Researcher: The target is a calmodulin-like protein from Enteropneusta: MGCGGSSEPPDERISEQEIYEAFRAMDIDGSGTISAEELREVVKRLGEDLTEDDIQEMVELVDENGDGEIDYGEFVKIMRS

The starting nanobody, numbered sequentially like the target, is: QVQLVESGGGPVEAGGSLRLSCAASGRNSGKKALAWFRQAPGKEREFLSVLYLSGRSTSIADSVKGRFTMSRDPAKITVYLQMNGLKPEDTAVYYCAAANPWLLLLGYDSERYFDWGQGTQVTVSS

The predicted pose of the binder on its target:
Amino acid sequence: MGCGGSSEPPDERISEQEIYEAFRAMDIDGSGTISAEELREVVKRLGEDLTEDDIQEMVELVDENGDGEIDYGEFVKIMRS
Amino acid sequence: QVQLVESGGGPVEAGGSLRLSCAASGRNSGKKALAWFRQAPGKEREFLSVLYLSGRSTSIADSVKGRFTMSRDPAKITVYLQMNGLKPEDTAVYYCAAANPWLLLLGYDSERYFDWGQGTQVTVSS
């Protein structure tokens, strides 16, 4: 529910700044993309016990071009879905 | 857009059991992790449990660990909350919620869940 922010797009769920900060945190090696291996490392660091099937499904939700790397544009799309 | 419908709430005696169901439907319902929350009168929504897409990865709040178990029907987008050893303090409205699993890497707070059911009342009498 945007109020007073005429220059920003409507964002009822998650801000662009929050998405950007999440992407930077997950891009462990600073390559500009997130790989399945980086996702596994993030999950491990968070103490989450996700199966390999869930990790692969998460990557498949985002990786529209099938290259195994998640760029910022793809990440923004999933975080807003 | 995910539609969520909870069922199975009602009155129950302390020490008893209930099984709640949440049926998910709509576009992208199969792409979301499903969670249970509850809200007691005068309190904020409390995270209880979440189940990831495969139905094998789960997290559960310490407050109900050992008493509540979340599961999923692998043939449908339906999740269950089995509640055993119910206590009067479990009295609350129980909500099903959906989130994309990438947002859950930021935490399990209610703000991560974009789709919510209407809730089902559980009342535990002493």
């Amino acid at each position: 529910m945007g109020c007073g922010g005429s220059s920003e797009p409507p964002d009822e769920r998650i801000s662009e700044q929050e998405i950007y900060e999440a992407f930077r945190a997950m891009d462990i090696d600073g390559s500009g993309t997130i790989s399945a291996e980086e996702l596994r490392e993030v999950v491990k660091r968070l103490g989450e016990d996700l199966t390999e099937d869930d990790i692969q499904e998460m990557v498949e939700l985002v990786d529209e071009n099938g290259d195994g790397e998640i760029d910022y544009g793809e990440f923004v799309k999933i975080m807003r879905s | 857009q995910v539609q969520l419908v909870e069922s199975g709430g009602g009155p129950v005696e302390a020490g008893g059991s209930l099984r709640l169901s949440c049926a998910a439907s709509g576009r992208n319902s199969g792409k979301k992790a499903l969670a249970w929350f509850r809200q007691a009168p005068g309190k904020e929504r409390e995270f209880l449990s979440v189940l990831y897409l495969s139905g094998r990865s789960t997290s559960i709040a310490d407050s109900v660990k050992g008493r509540f178990t979340m599961s999923r029907d692998p043939a449908k987008i339906t999740v269950y909350l089995q509640m055993n050893g119910l206590k009067p303090e479990d009295t609350a409205v129980y909500y099903c919620a959906a989130a994309n699993p990438w947002l859950l890497l930021l935490g399990y707070d209610s703000e991560r869940y974009f789709d919510w059911g209407q809730g089902t009342q559980v009342t535990v009498s002493s």

Modeller: All structures and effects on binding here are computed, not measured.

Researcher: Does L53->P + W102->Y reduce binding to the target?

Modeller: Yes, it is predicted to. In CDR2, proline lacks the backbone NH to keep L53's hydrogen bond to target D54, and loses the packing on L61. In CDR3, tyrosine retains much of W102's hydrophobic site but misses target M26 and I70. Either substitution could be responsible.

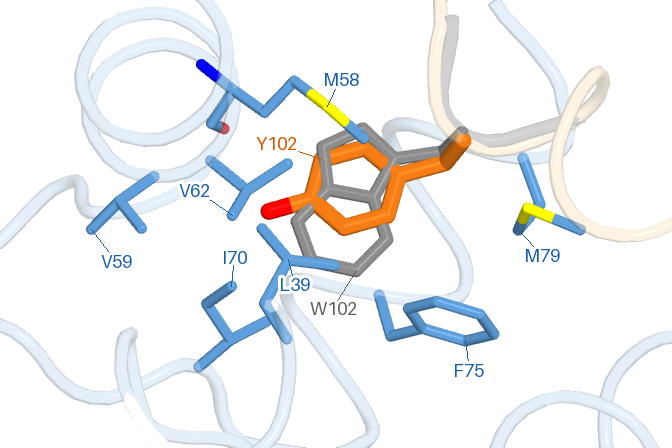
W102->Y near target L39, M58 and F75, with the old side chain gray, the new one orange and target residues blue. Throughout, dashed lines are the polar contacts of just the one model drawn; some don't hold up in repeat predictions, and the text doesn't count them.

Researcher: Which direction does binding move with Y52->N + R112->Y?

Modeller: Downward, in the prediction. At CDR2 position 52, the smaller asparagine still touches target L50 but not D54, and neighbouring contacts loosen. In CDR3, R112's salt bridge with target E18 becomes a hydrogen bond from uncharged tyrosine. Both losses may matter.

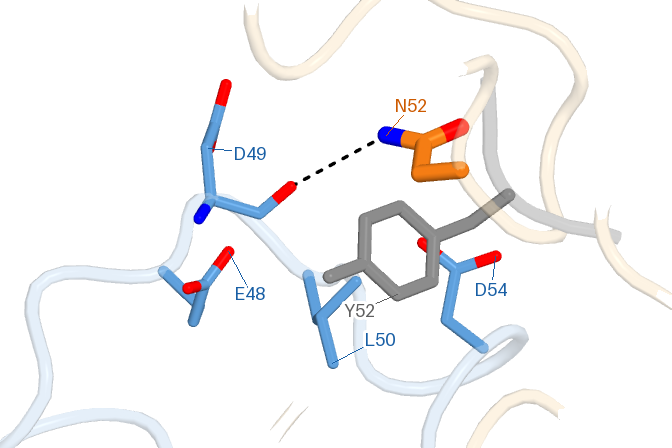
Y52->N beside target L50 and D54.

Researcher: Would L103->R be considered an affinity-maturing change?

Modeller: Yes, it matures predicted affinity. Leucine at this CDR3 position only rests against target M79. Arginine keeps that contact and hydrogen-bonds to the backbone of M79 and S81, probably because its long, donor-rich side chain suits the exposed oxygens at a helix end. This mutant becomes the running best.

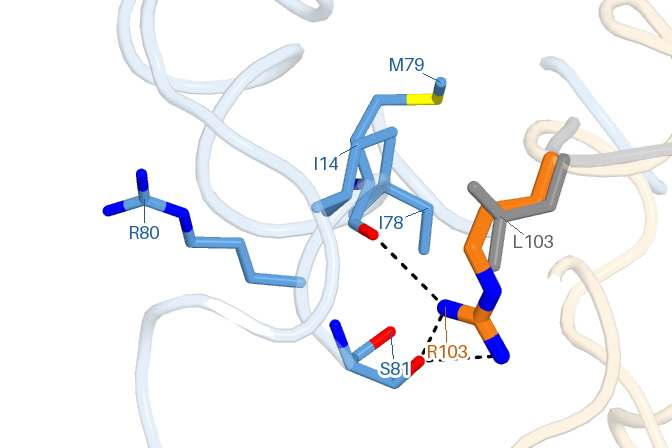
L103->R beside target M79, R80 and S81.

Researcher: Does F114->D give the target a stronger partner than the running best?

Modeller: No, a weaker one is expected. F114, in CDR3, lies against target R13 and R80 and makes a backbone hydrogen bond to R13. An acid might seem suited to those arginines, but aspartate forms no salt bridge and merely grazes S81. The ring's broad surface appears more useful.

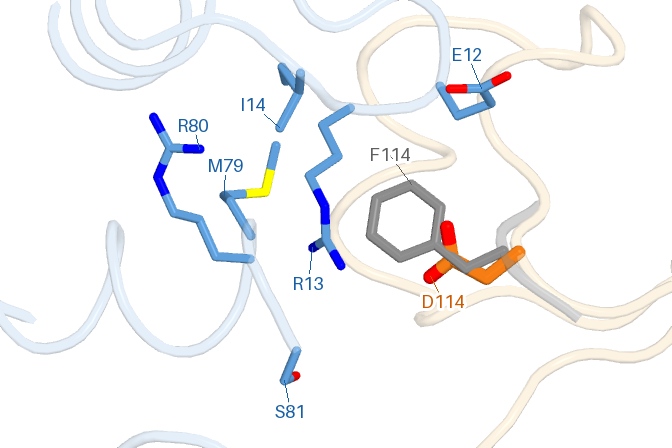
F114->D near target R13, R80 and S81.

Researcher: Does L105->Y + F114->D reduce binding?

Modeller: Yes, sharply, according to the model. Aspartate again gives up both target arginines. In CDR3, L105 nestles among target M26, L39, V42, L46 and M58, whereas tyrosine reaches only M26 and L46. The drop exceeds that of F114->D alone, suggesting that a bulky, polar-tipped ring fits this hydrophobic pocket poorly.

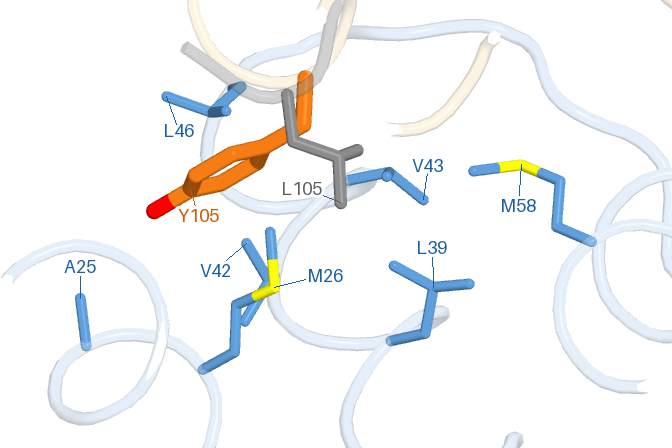
L105->Y among target M26, L39, L46 and M58.

Researcher: Which way does binding move with N100->F + L105->V?

Modeller: Far downward, as modelled. Phenylalanine at CDR3 position 100 adds contacts with target L61 and V62 but forfeits the hydrogen bond to S81. The shorter valine touches only M26 in the target pocket. Underfilling is a plausible cause, though the two effects cannot be separated.

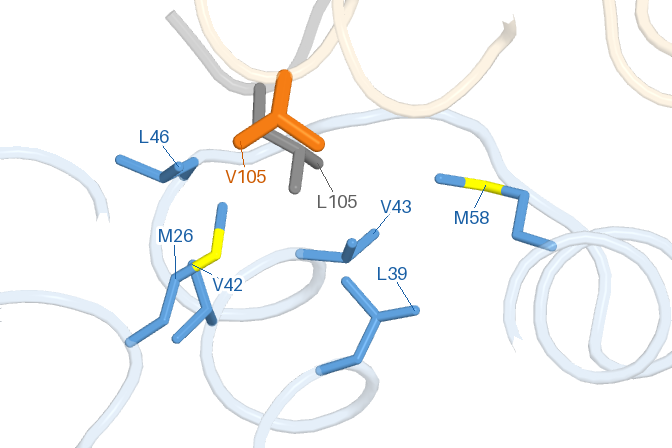
L105->V among target M26, L39, V42 and M58.

Researcher: Would S54->T + F114->E count as affinity-maturing?

Modeller: No, it erodes predicted affinity. Threonine in CDR2 preserves serine's hydrogen bonds to target D54 and adds contact with D53. Glutamate, like aspartate, loses target R13 and R80, making position 114 the likelier culprit.

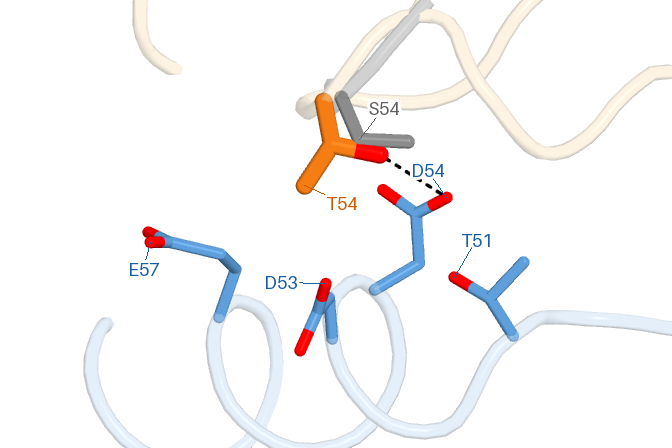
S54->T beside target D53 and D54.

Researcher: Could you check whether R103->G + L105->M makes a stronger partner than the running best?

Modeller: No, it is predicted to be much weaker. Glycine removes the side chain that hydrogen-bonds to target M79 and S81. Methionine stays hydrophobic and holds target M26, L46 and M58, but misses L39 and V42. Both may contribute.

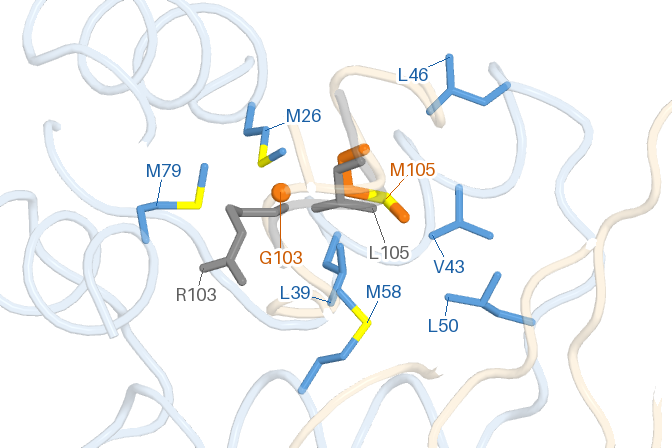
R103->G + L105->M with target M26, L46, M58 and M79.

Researcher: Does N28->T + R56->G reduce binding?

Modeller: No, predicted binding holds. Position 28, in CDR1, has no lasting target contact either way. Glycine in CDR2 gives up R56's salt bridge with target D53, and the loop's hydrogen bonding to target D54 shifts from binder S54 to G55. The changes may roughly cancel, and neither substitution is kept.

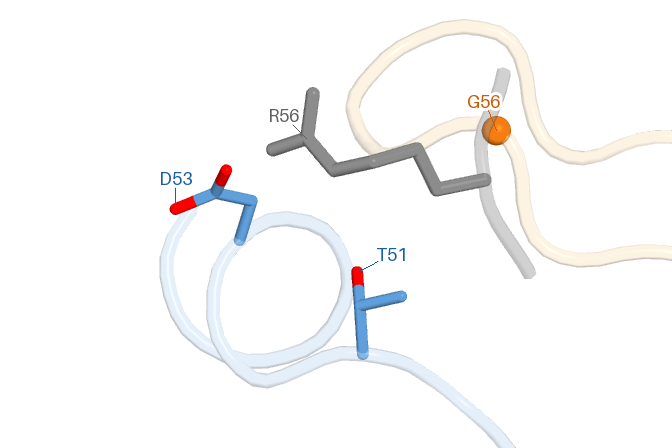
R56->G near target T51 and D53.

Researcher: In which direction does R56->G + F114->Y move binding?

Modeller: Upward, the model says, so this becomes the running best. CDR2 rearranges as before, and binder S57 adds a hydrogen bond to the backbone of target D49. Tyrosine keeps the ring against target R13 and R80, though the backbone bond to R13 goes. R56->G gave no gain alongside N28->T, which points toward tyrosine, but its contacts here do not explain the improvement.

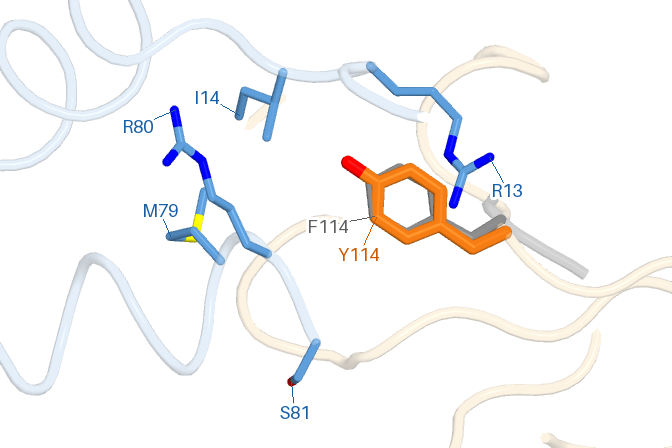
F114->Y beside target R13, I14 and R80.

Researcher: Is R112->N an affinity-maturing change?

Modeller: No, computed affinity erodes. Short, neutral asparagine loses the salt bridge with target E18 and finds no replacement. Binder L106 also leaves E18. This single substitution suggests that the site needs arginine's reach and positive charge.

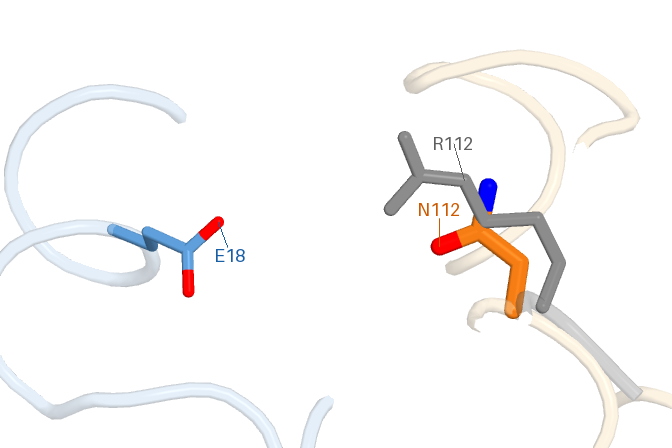
R112->N near target E18.

Researcher: Does Y114->D offer a stronger partner than the running best?

Modeller: No, a far weaker one is predicted. Aspartate abandons target R13 and R80 and only brushes S81, while binder N100 loses its hydrogen bond to S81. Again, opposite charge seems no substitute for ring packing.

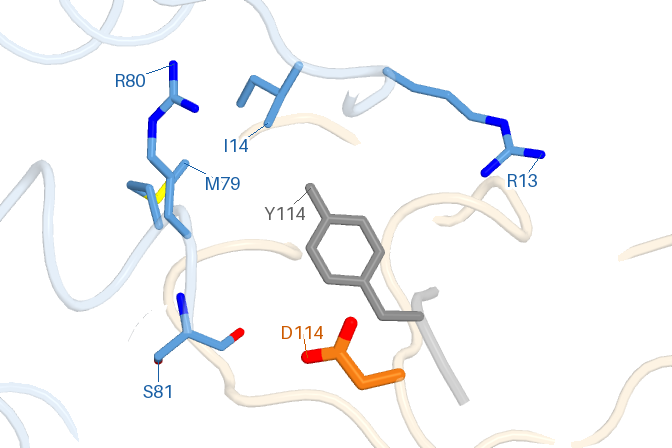
Y114->D near target R13, R80 and S81.

Researcher: Does Y114->Q reduce binding?

Modeller: Yes, expected binding falls, though less than with aspartate. Glutamine hydrogen-bonds to the backbone of target S81, which may soften the loss, but it too fails to cover R13 and R80.

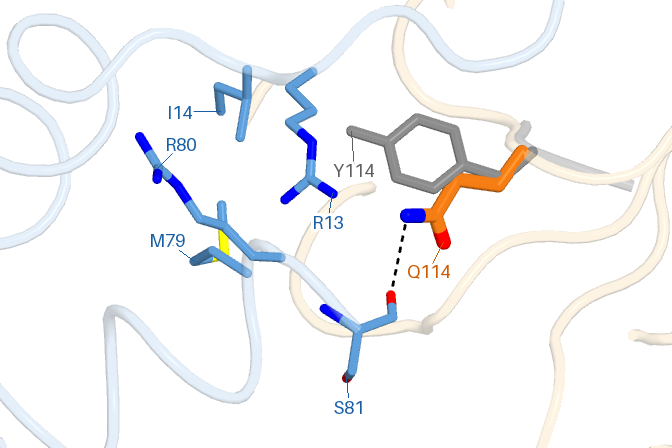
Y114->Q near target R13, R80 and S81.

Researcher: Where does binding go with L105->M + L106->G?

Modeller: Downward, in the model. Methionine touches the same target residues that L105 now does: M26, L46 and M58. Glycine strips away L106's packing on target E18 and M79, and binder R103's hydrogen bonds and R112's salt bridge also disappear. L106 may brace this part of CDR3, though its substitution is not isolated.

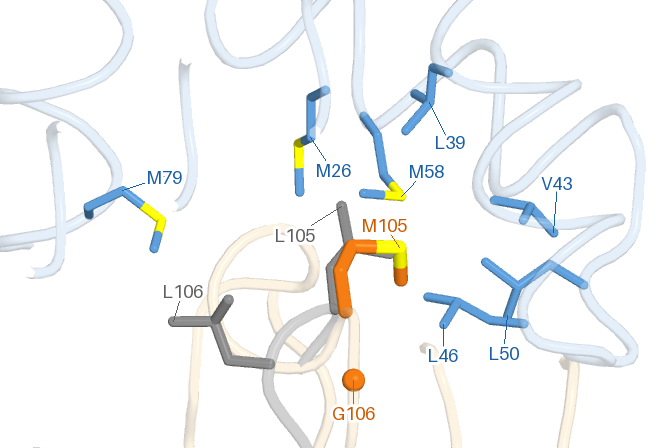
L105->M + L106->G with target M26, L46, M58 and M79.

Researcher: Would K31->R + Y113->F be considered affinity-maturing?

Modeller: Yes, predicted affinity matures, making this the running best. In CDR1, lysine only contacts target L61, while arginine keeps that and forms a salt bridge with E57 on the same helix. Binder G55 and G56 gain backbone hydrogen bonds to target T51 and D54, respectively. CDR3 position 113 makes no sustained contact with either ring, so arginine is the likelier contributor, although the two come together.

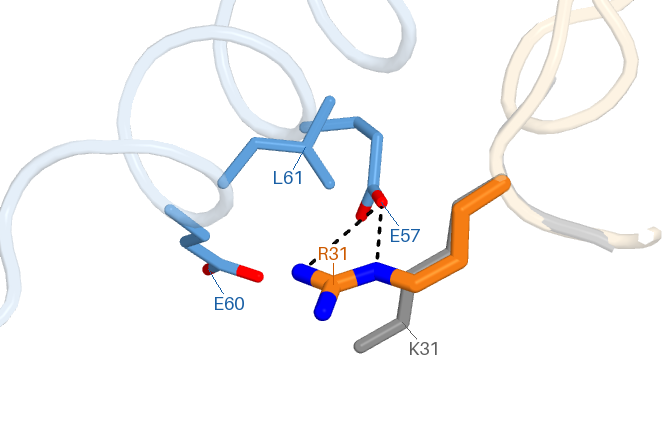
K31->R beside target E57 and L61.

Researcher: Does Y114->F give the target a stronger partner than the running best?

Modeller: No, a weaker one, by prediction. Phenylalanine still lies against target R13, R80 and S81, but lacks the hydroxyl for the hydrogen bond Y114 now makes to the backbone of I14. Binder R31 also loses target E57 and L61. The hydroxyl therefore seems useful beyond the ring itself.

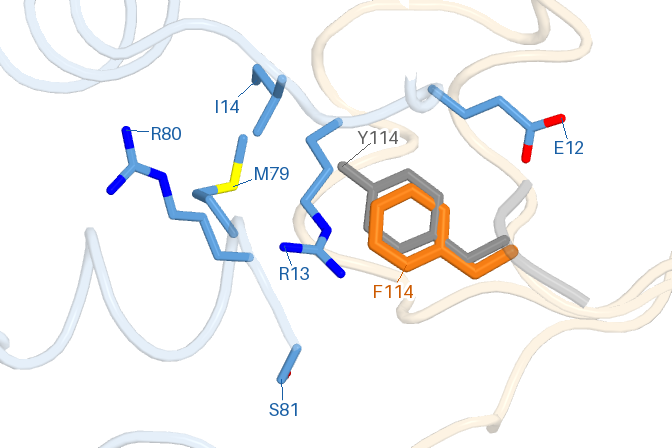
Y114->F beside target R13, I14 and R80.

Researcher: Which design is best overall?

Modeller: The one carrying K31->R + R56->G + L103->R + Y113->F + F114->Y. It is predicted to bind far better than the start, with a confidently modelled interface: QVQLVESGGGPVEAGGSLRLSCAASGRNSGRKALAWFRQAPGKEREFLSVLYLSGGSTSIADSVKGRFTMSRDPAKITVYLQMNGLKPEDTAVYYCAAANPWRLLLGYDSERFYDWGQGTQVTVSS

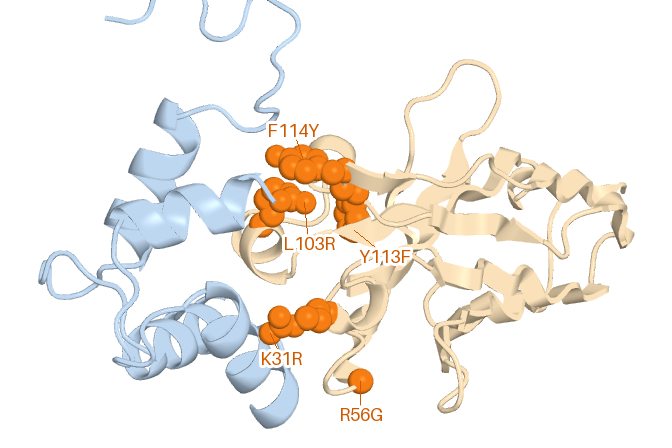
The whole final complex, with the target pale blue, the binder pale orange and side chains that differ from the start as orange spheres.

Researcher: What does this target want from a binder?

Modeller: The predictions favor a hydrophobic CDR3 core against the target's helices. Binder W102 covers target L39, M58, V62, F75 and I78, while L105 fits against M26, L46 and M58, and L106 against E18 and M79. Mutants altering these positions all fare worse, though each carries a second substitution.

Around that core, they favor arginines: at binder 103 for the backbone of target M79 and S81, at 112 for E18, and probably at 31 for E57. Position 114 does best with tyrosine, whose ring covers target R13 and R80 while it hydrogen-bonds to I14. CDR2 holds target L50, T51 and D54 through Y52, S57 and backbone hydrogen bonds, and tolerates glycine at 56.

The predictions argue against acids or glutamine at 114 and against removing the charge at 112. Less firmly, they discourage proline at 53, valine or tyrosine at 105, and glycine at 103 or 106.